The target is a YcfA family protein. The site presented to this antibody Fv combines helical surface with adjoining loops, and mixes charged side chains with leucines and exposed backbone.

Target sequence: MTKLPNLSGHELARALRRLGYEEDHRTGSHIILRQAASPHRRLTVPDHKEIAKGTLRAVIRQAGLTVEELLGLLE

Starting Fv: VH: QVQLVQSGAEVKKPGSSVKVSCKSSGGSSSRFVISWVRQAPGQGLDWMGGILPSRNLTAYAQKFQGRVTISADIFSNTAYMELNSLTSEDTAVYFCARPGFEGFGNGMAVWGQGTTVTVSS VL: QSALTQPPAVSGTPGQRVTISCSGSDSNFGRGGVNWYQQFPGTAPKLLIYSNNNRPSVVPDRFSGSKSGTSASLAISGLQSEDEAEYYCAARDTFLGERVFGGGTQLTVL

Numbering is sequential along each chain; binder residues are marked VH or VL, and unmarked residues belong to the target. All structures and binding outcomes here are computed, and none has been tested by experiment.

At the outset, VH Arg31, VH Leu52, VH Ser54 and VH Arg55 surround Glu69, while VL Arg31 pairs with Glu11. Each candidate is built on the template, the best design so far, and judged against it.

The first candidate swaps VL Gly32 to Arg, VL Gly97 to Ser and VL Arg99 to Lys. The takeaway is that predicted binding improves. In CDR-L1, where glycine made no steady contact, arginine forms a salt bridge with Glu11 and a hydrogen bond to the Asn6 backbone. In CDR-L3, VL Lys99 rests against Glu75, which its predecessor only grazed, and VL Ser97 makes no lasting contact. The new charge pair is a plausible contributor, though no swap is isolated. All three enter the template.

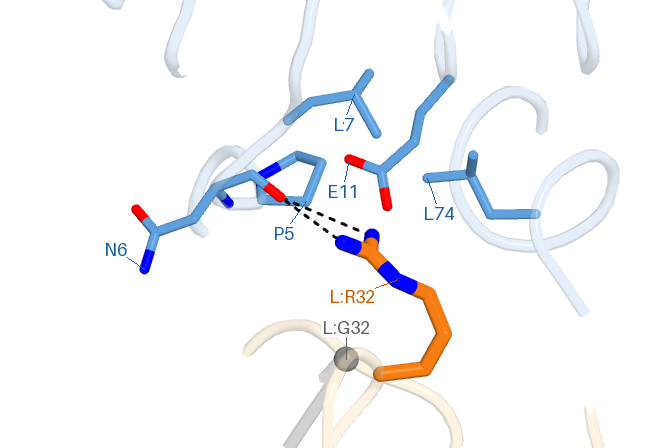
VL Gly32 to Arg near Asn6 and Glu11, with the old side chain gray, the new one orange and target residues blue. In every panel, a dashed line is a polar contact in that particular model; only those that persist from model to model count as bonds in the text.

Next come VH Leu57 to Arg, VL Arg31 to Lys and VL Arg32 to Tyr. Predicted binding with these swaps worsens sharply, and no reliable complex emerges. Both VL arginines paired with Glu11; lysine keeps the charge with less reach, and tyrosine loses it. VH Leu57 lay against Arg18, so an arginine there could add repulsion. The template stands.

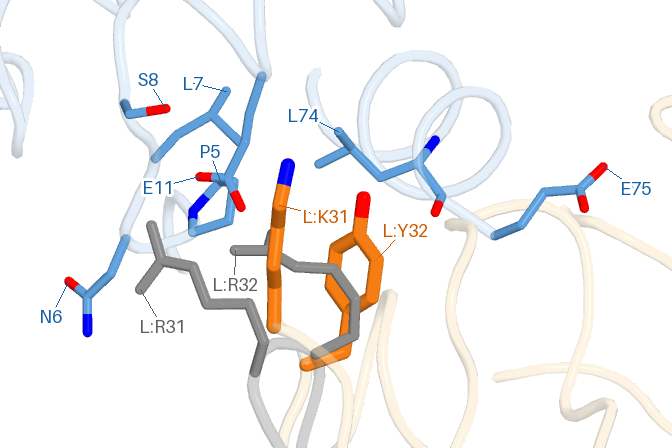
VL Arg32 to Tyr and VL Arg31 to Lys near Asn6 and Glu11.

Versus the template, the candidate with VH Arg31 to Asn, VH Arg55 to Ser and VH Phe104 to Asp is predicted to be a much weaker binder. Its placement is uncertain, leaving only the old contacts to interpret. VH Arg31 lay against Thr66 and Glu69. VH Arg55, in CDR-H2, did three jobs: packing against Leu19, hydrogen bonding to the Gly64 backbone and pairing with Glu69. Serine is probably too short for these, and is uncharged.

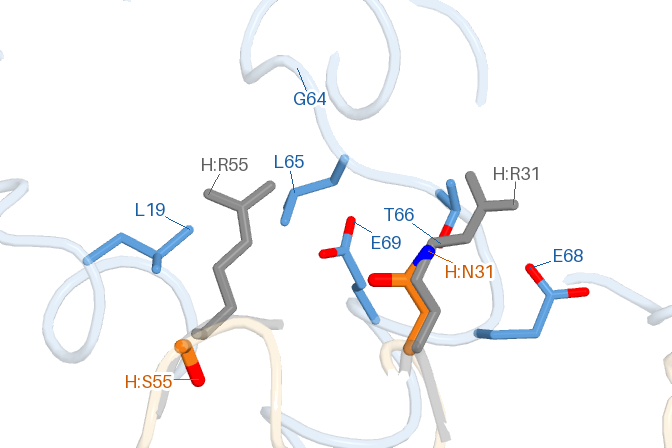
VH Arg55 to Ser and VH Arg31 to Asn near Leu19, Gly64 and Glu69.

For VH Phe32 to Thr, VH Leu52 to Val and VL Arg31 to Tyr, the computed verdict is much weaker binding, with no dependable arrangement. The smaller VH side chains may leave gaps where phenylalanine met Glu68 and leucine met Glu69, while tyrosine cannot reproduce the salt bridge to Glu11.

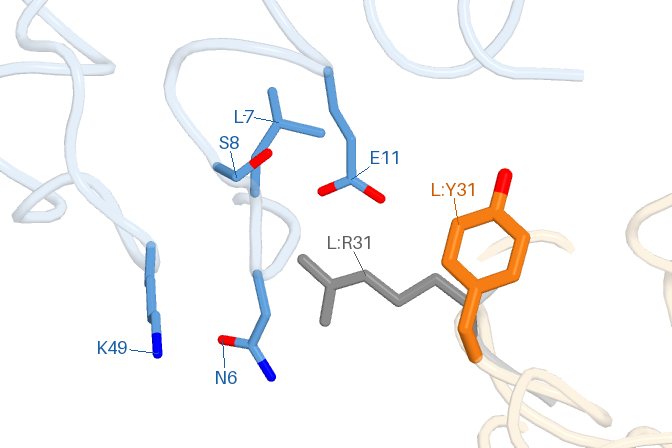
VL Arg31 to Tyr near Ser8 and Glu11.

With VL Phe95 to Trp, VL Glu98 to Arg and VL Lys99 to Ser, all in CDR-L3, the modeled Fv seems to bind more strongly than the template. Phenylalanine had no steady partner, but the larger indole packs against Arg18 and Leu73, a sensible setting for a broad aromatic ring. VL Arg98 makes no lasting contact, and VL Ser99 gives up the one with Glu75.

Nearby, VL Arg92 and VL Leu96 gain hydrogen bonds to the backbone of Leu71 and Gly72, respectively. VH Leu57 leaves Arg18, VL Arg32 releases Asn6 and VL Arg92 leaves Glu75. The loop appears to settle more closely against the helix, and all three swaps carry forward.

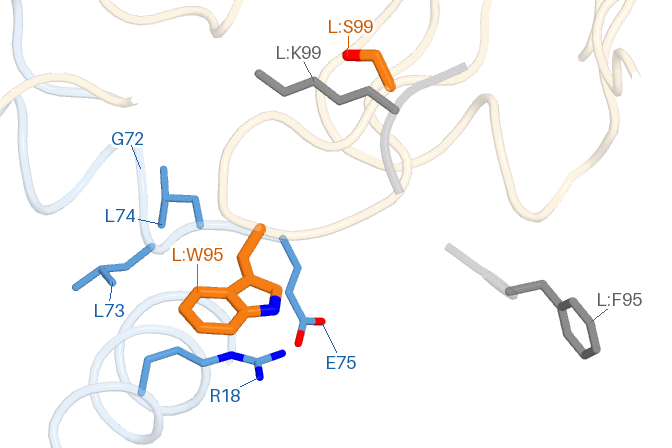
VL Phe95 to Trp and VL Lys99 to Ser near Arg18, Leu73 and Glu75.

The candidate combining VH Phe32 to Tyr, VH Arg55 to Tyr and VL Trp95 to Phe is modeled as a far weaker binder and finds no convincing position. It shrinks the ring against Arg18 and Leu73, removes a positive partner of Glu69 and adds a hydroxyl near Glu68. Any of these could contribute.

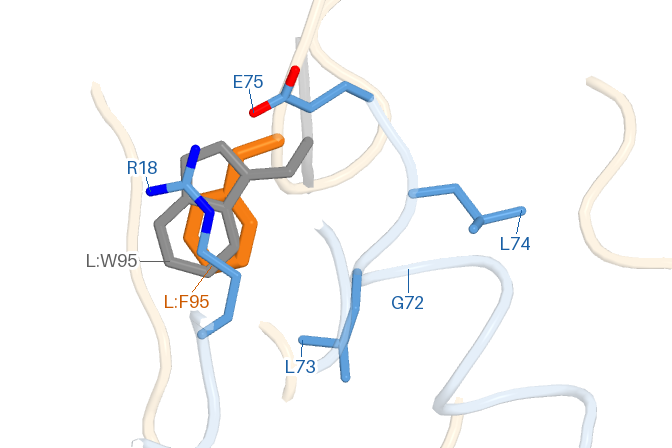
VL Trp95 to Phe near Arg18 and Leu73.

The takeaway for VH Ser54 to Thr, VH Arg55 to Tyr and VL Arg32 to Leu is that predicted binding deteriorates greatly. The complex is unresolved. Threonine keeps the hydroxyl that bonded to Glu69, but its methyl group may crowd the loop. The other swaps remove positive charge beside Glu69 and Glu75.

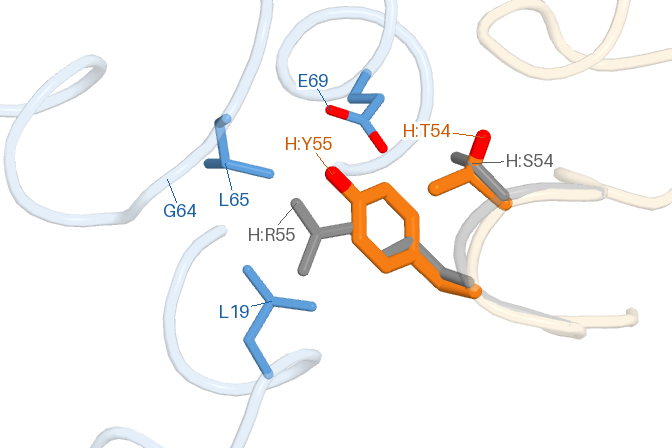
VH Arg55 to Tyr and VH Ser54 to Thr near Gly64 and Glu69.

Expected binding with VH Arg55 to Glu, VH Phe101 to Ile and VH Phe104 to Tyr worsens steeply, again without a trustworthy structure. Glutamate would face Glu69 with a like charge. In CDR-H3, VH Phe101 only brushed Met1 and Thr2, but VH Phe104 by now lies against Lys3, Leu4, Pro5 and Leu71, a largely nonpolar patch that may not suit a hydroxyl.

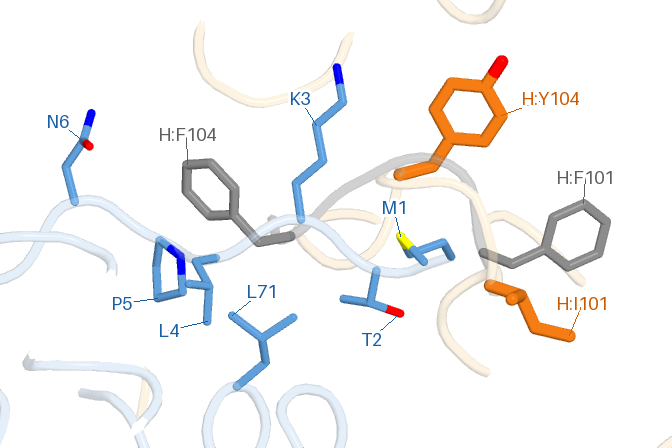
VH Phe104 to Tyr and VH Phe101 to Ile near the stretch from Met1 to Pro5.

Versus the template, the candidate with VH Ser54 to Gly, VH Asn106 to Asp and VL Leu96 to Ile probably binds far more weakly in the model, which cannot place it reliably. Glycine removes the hydroxyl that bonded to Glu69. VL Leu96 held Gly72 through its backbone, which a beta-branched residue might shift. VH Asn106 had no steady contact to lose.

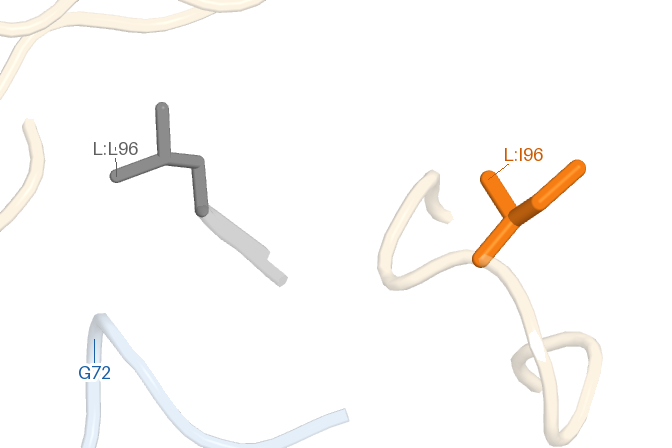
VL Leu96 to Ile beside Gly72.

For VH Gly103 to Glu and VL Asp93 to Lys, the predicted verdict is improved binding. Neither new side chain steadily touches the target, and the glycine had only skimmed its first residues. VL Arg32 gains packing against Leu74, while VH Arg31 loses a salt bridge it had formed with Glu69 and VH Phe104 leaves Leu71. These contacts do not explain the gain. Both swaps join the template.

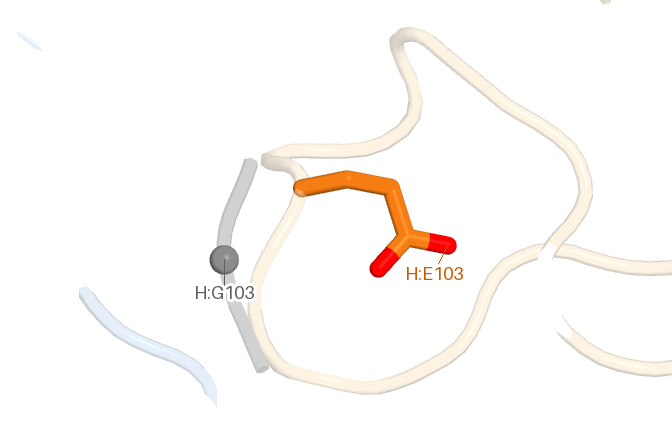
VH Gly103 to Glu, with no target residue close enough to be drawn.

With VL Arg32 to Leu and VL Arg98 to Glu, the modeled Fv seems to bind far less strongly, and its orientation is unsettled. In this template VL Arg32 pairs with Glu11, packs against Leu74 and hydrogen bonds to the Glu75 backbone. Leucine could offer only the packing. VL Arg98 had no steady contact, although reversing its charge may matter near an acidic surface.

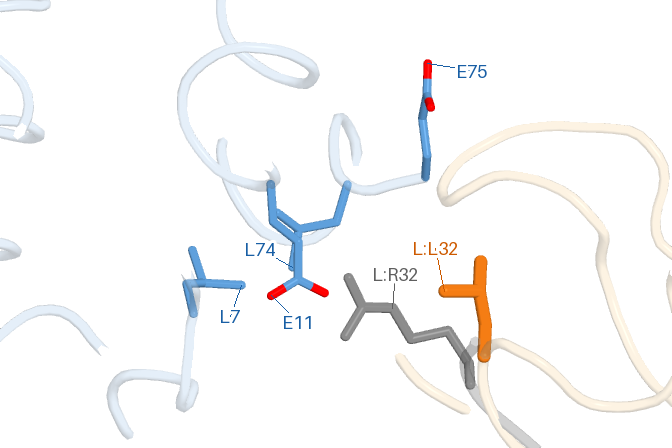
VL Arg32 to Leu near Glu11, Leu74 and Glu75.

The candidate carrying VH Ser54 to Thr, VH Phe101 to Tyr and VL Leu96 to Tyr is computed to be a much poorer binder, with no clear binding mode. The swaps add bulk at contacts with Glu69, Thr2 and Gly72, respectively. Crowding is possible, but its source cannot be assigned.

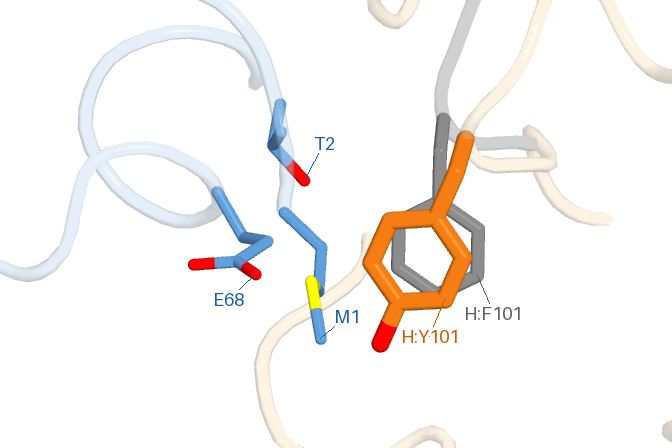
VH Phe101 to Tyr near Met1, Thr2 and Glu68.

The takeaway for VH Val33 to Leu, VH Phe101 to Tyr and VL Arg31 to Tyr is that predicted binding deteriorates markedly. Here the new contacts can be read. Leucine only grazes Gly72, where valine packed, and VH Tyr101 meets Met1 instead of Thr2. VL Tyr31 removes a like charge near Arg14 but scarcely reaches Glu11. Meanwhile VL Arg32 loses its Glu11 salt bridge and VL Trp95 its backbone bond with Leu74, suggesting that the disturbance spreads to unchanged residues.

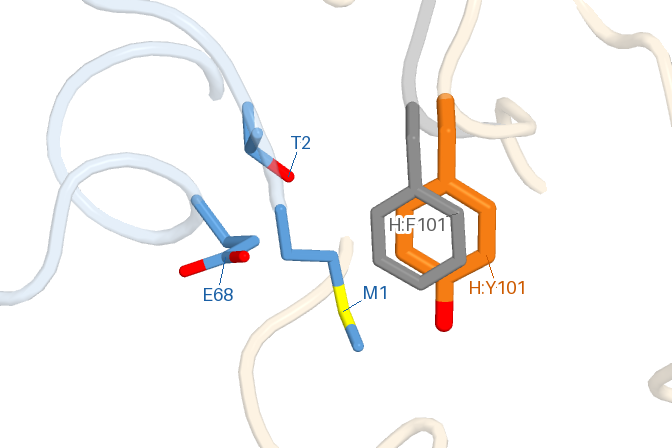
VH Phe101 to Tyr beside Met1 and Thr2, with Glu68 also drawn.

Modeled binding with VH Phe32 to Ile, VH Leu52 to Phe and VL Arg92 to Thr worsens greatly, and no credible complex forms. The VH swaps reshape the packing against Glu68, Glu69 and Leu73. Threonine probably cannot span the distance over which VL Arg92 bonded to the backbone of Leu71 and Leu74.

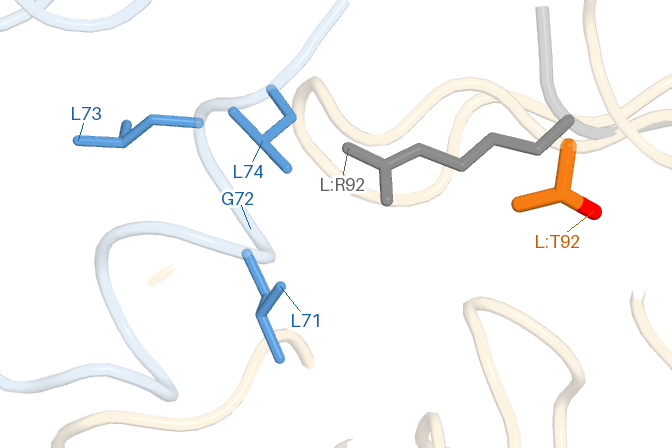
VL Arg92 to Thr near Leu71 and Leu74.

Versus the template, the candidate with VH Arg31 to His and VL Arg32 to Asp is expected to be a far weaker binder, and its placement is doubtful. Histidine may fit less well against Thr66 and Glu69, while aspartate replaces the positive partner of Glu11 with a short, like-charged side chain.

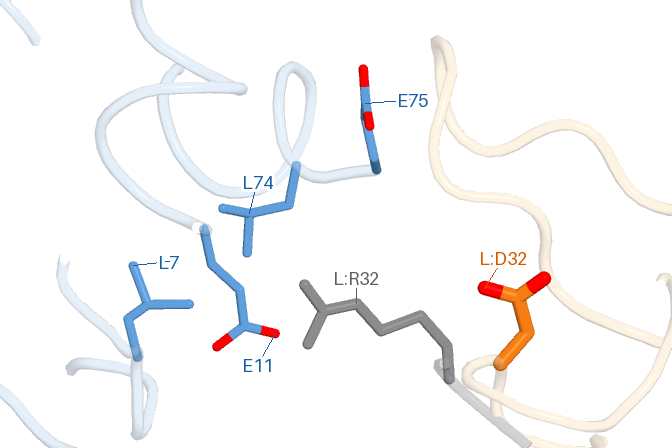
VL Arg32 to Asp near Glu11, Leu74 and Glu75.

The best design therefore carries VH Glu103 with VL Arg32, Lys93, Trp95, Ser97, Arg98 and Ser99. It has a confidently modeled interface and is predicted to bind far better than the starting Fv.

Final Fv: VH: QVQLVQSGAEVKKPGSSVKVSCKSSGGSSSRFVISWVRQAPGQGLDWMGGILPSRNLTAYAQKFQGRVTISADIFSNTAYMELNSLTSEDTAVYFCARPGFEEFGNGMAVWGQGTTVTVSS VL: QSALTQPPAVSGTPGQRVTISCSGSDSNFGRRGVNWYQQFPGTAPKLLIYSNNNRPSVVPDRFSGSKSGTSASLAISGLQSEDEAEYYCAARKTWLSRSVFGGGTQLTVL

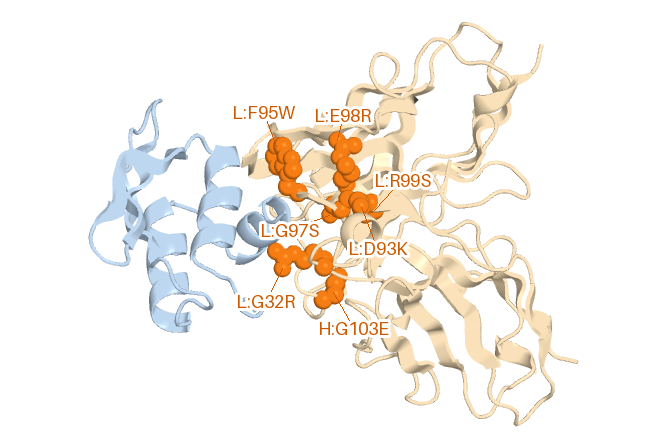
The final complex, with the target pale blue, the binder pale orange and side chains that differ from the start as orange spheres.

The predictions favor long, positive side chains that combine charge pairing, packing and backbone hydrogen bonds: VH Arg55 at Glu69 and VL Arg32 at Glu11. Around Glu69 they also favor retaining VH Arg31, the small hydroxyl of VH Ser54 and the packing of VH Leu52 and VH Phe32. Along Leu71 to Leu74, the favored arrangement has a large aromatic at VL Trp95, backbone bonds from VL Arg92 and VL Leu96, and compact VH Val33 against Gly72. VH Phe101 and VH Phe104 cover the target's N-terminal loop.

The models argue against removing or reversing the charges facing Glu11 and Glu69, and against resizing side chains that already fit. Because every candidate changes several residues, these preferences are inferred from combinations.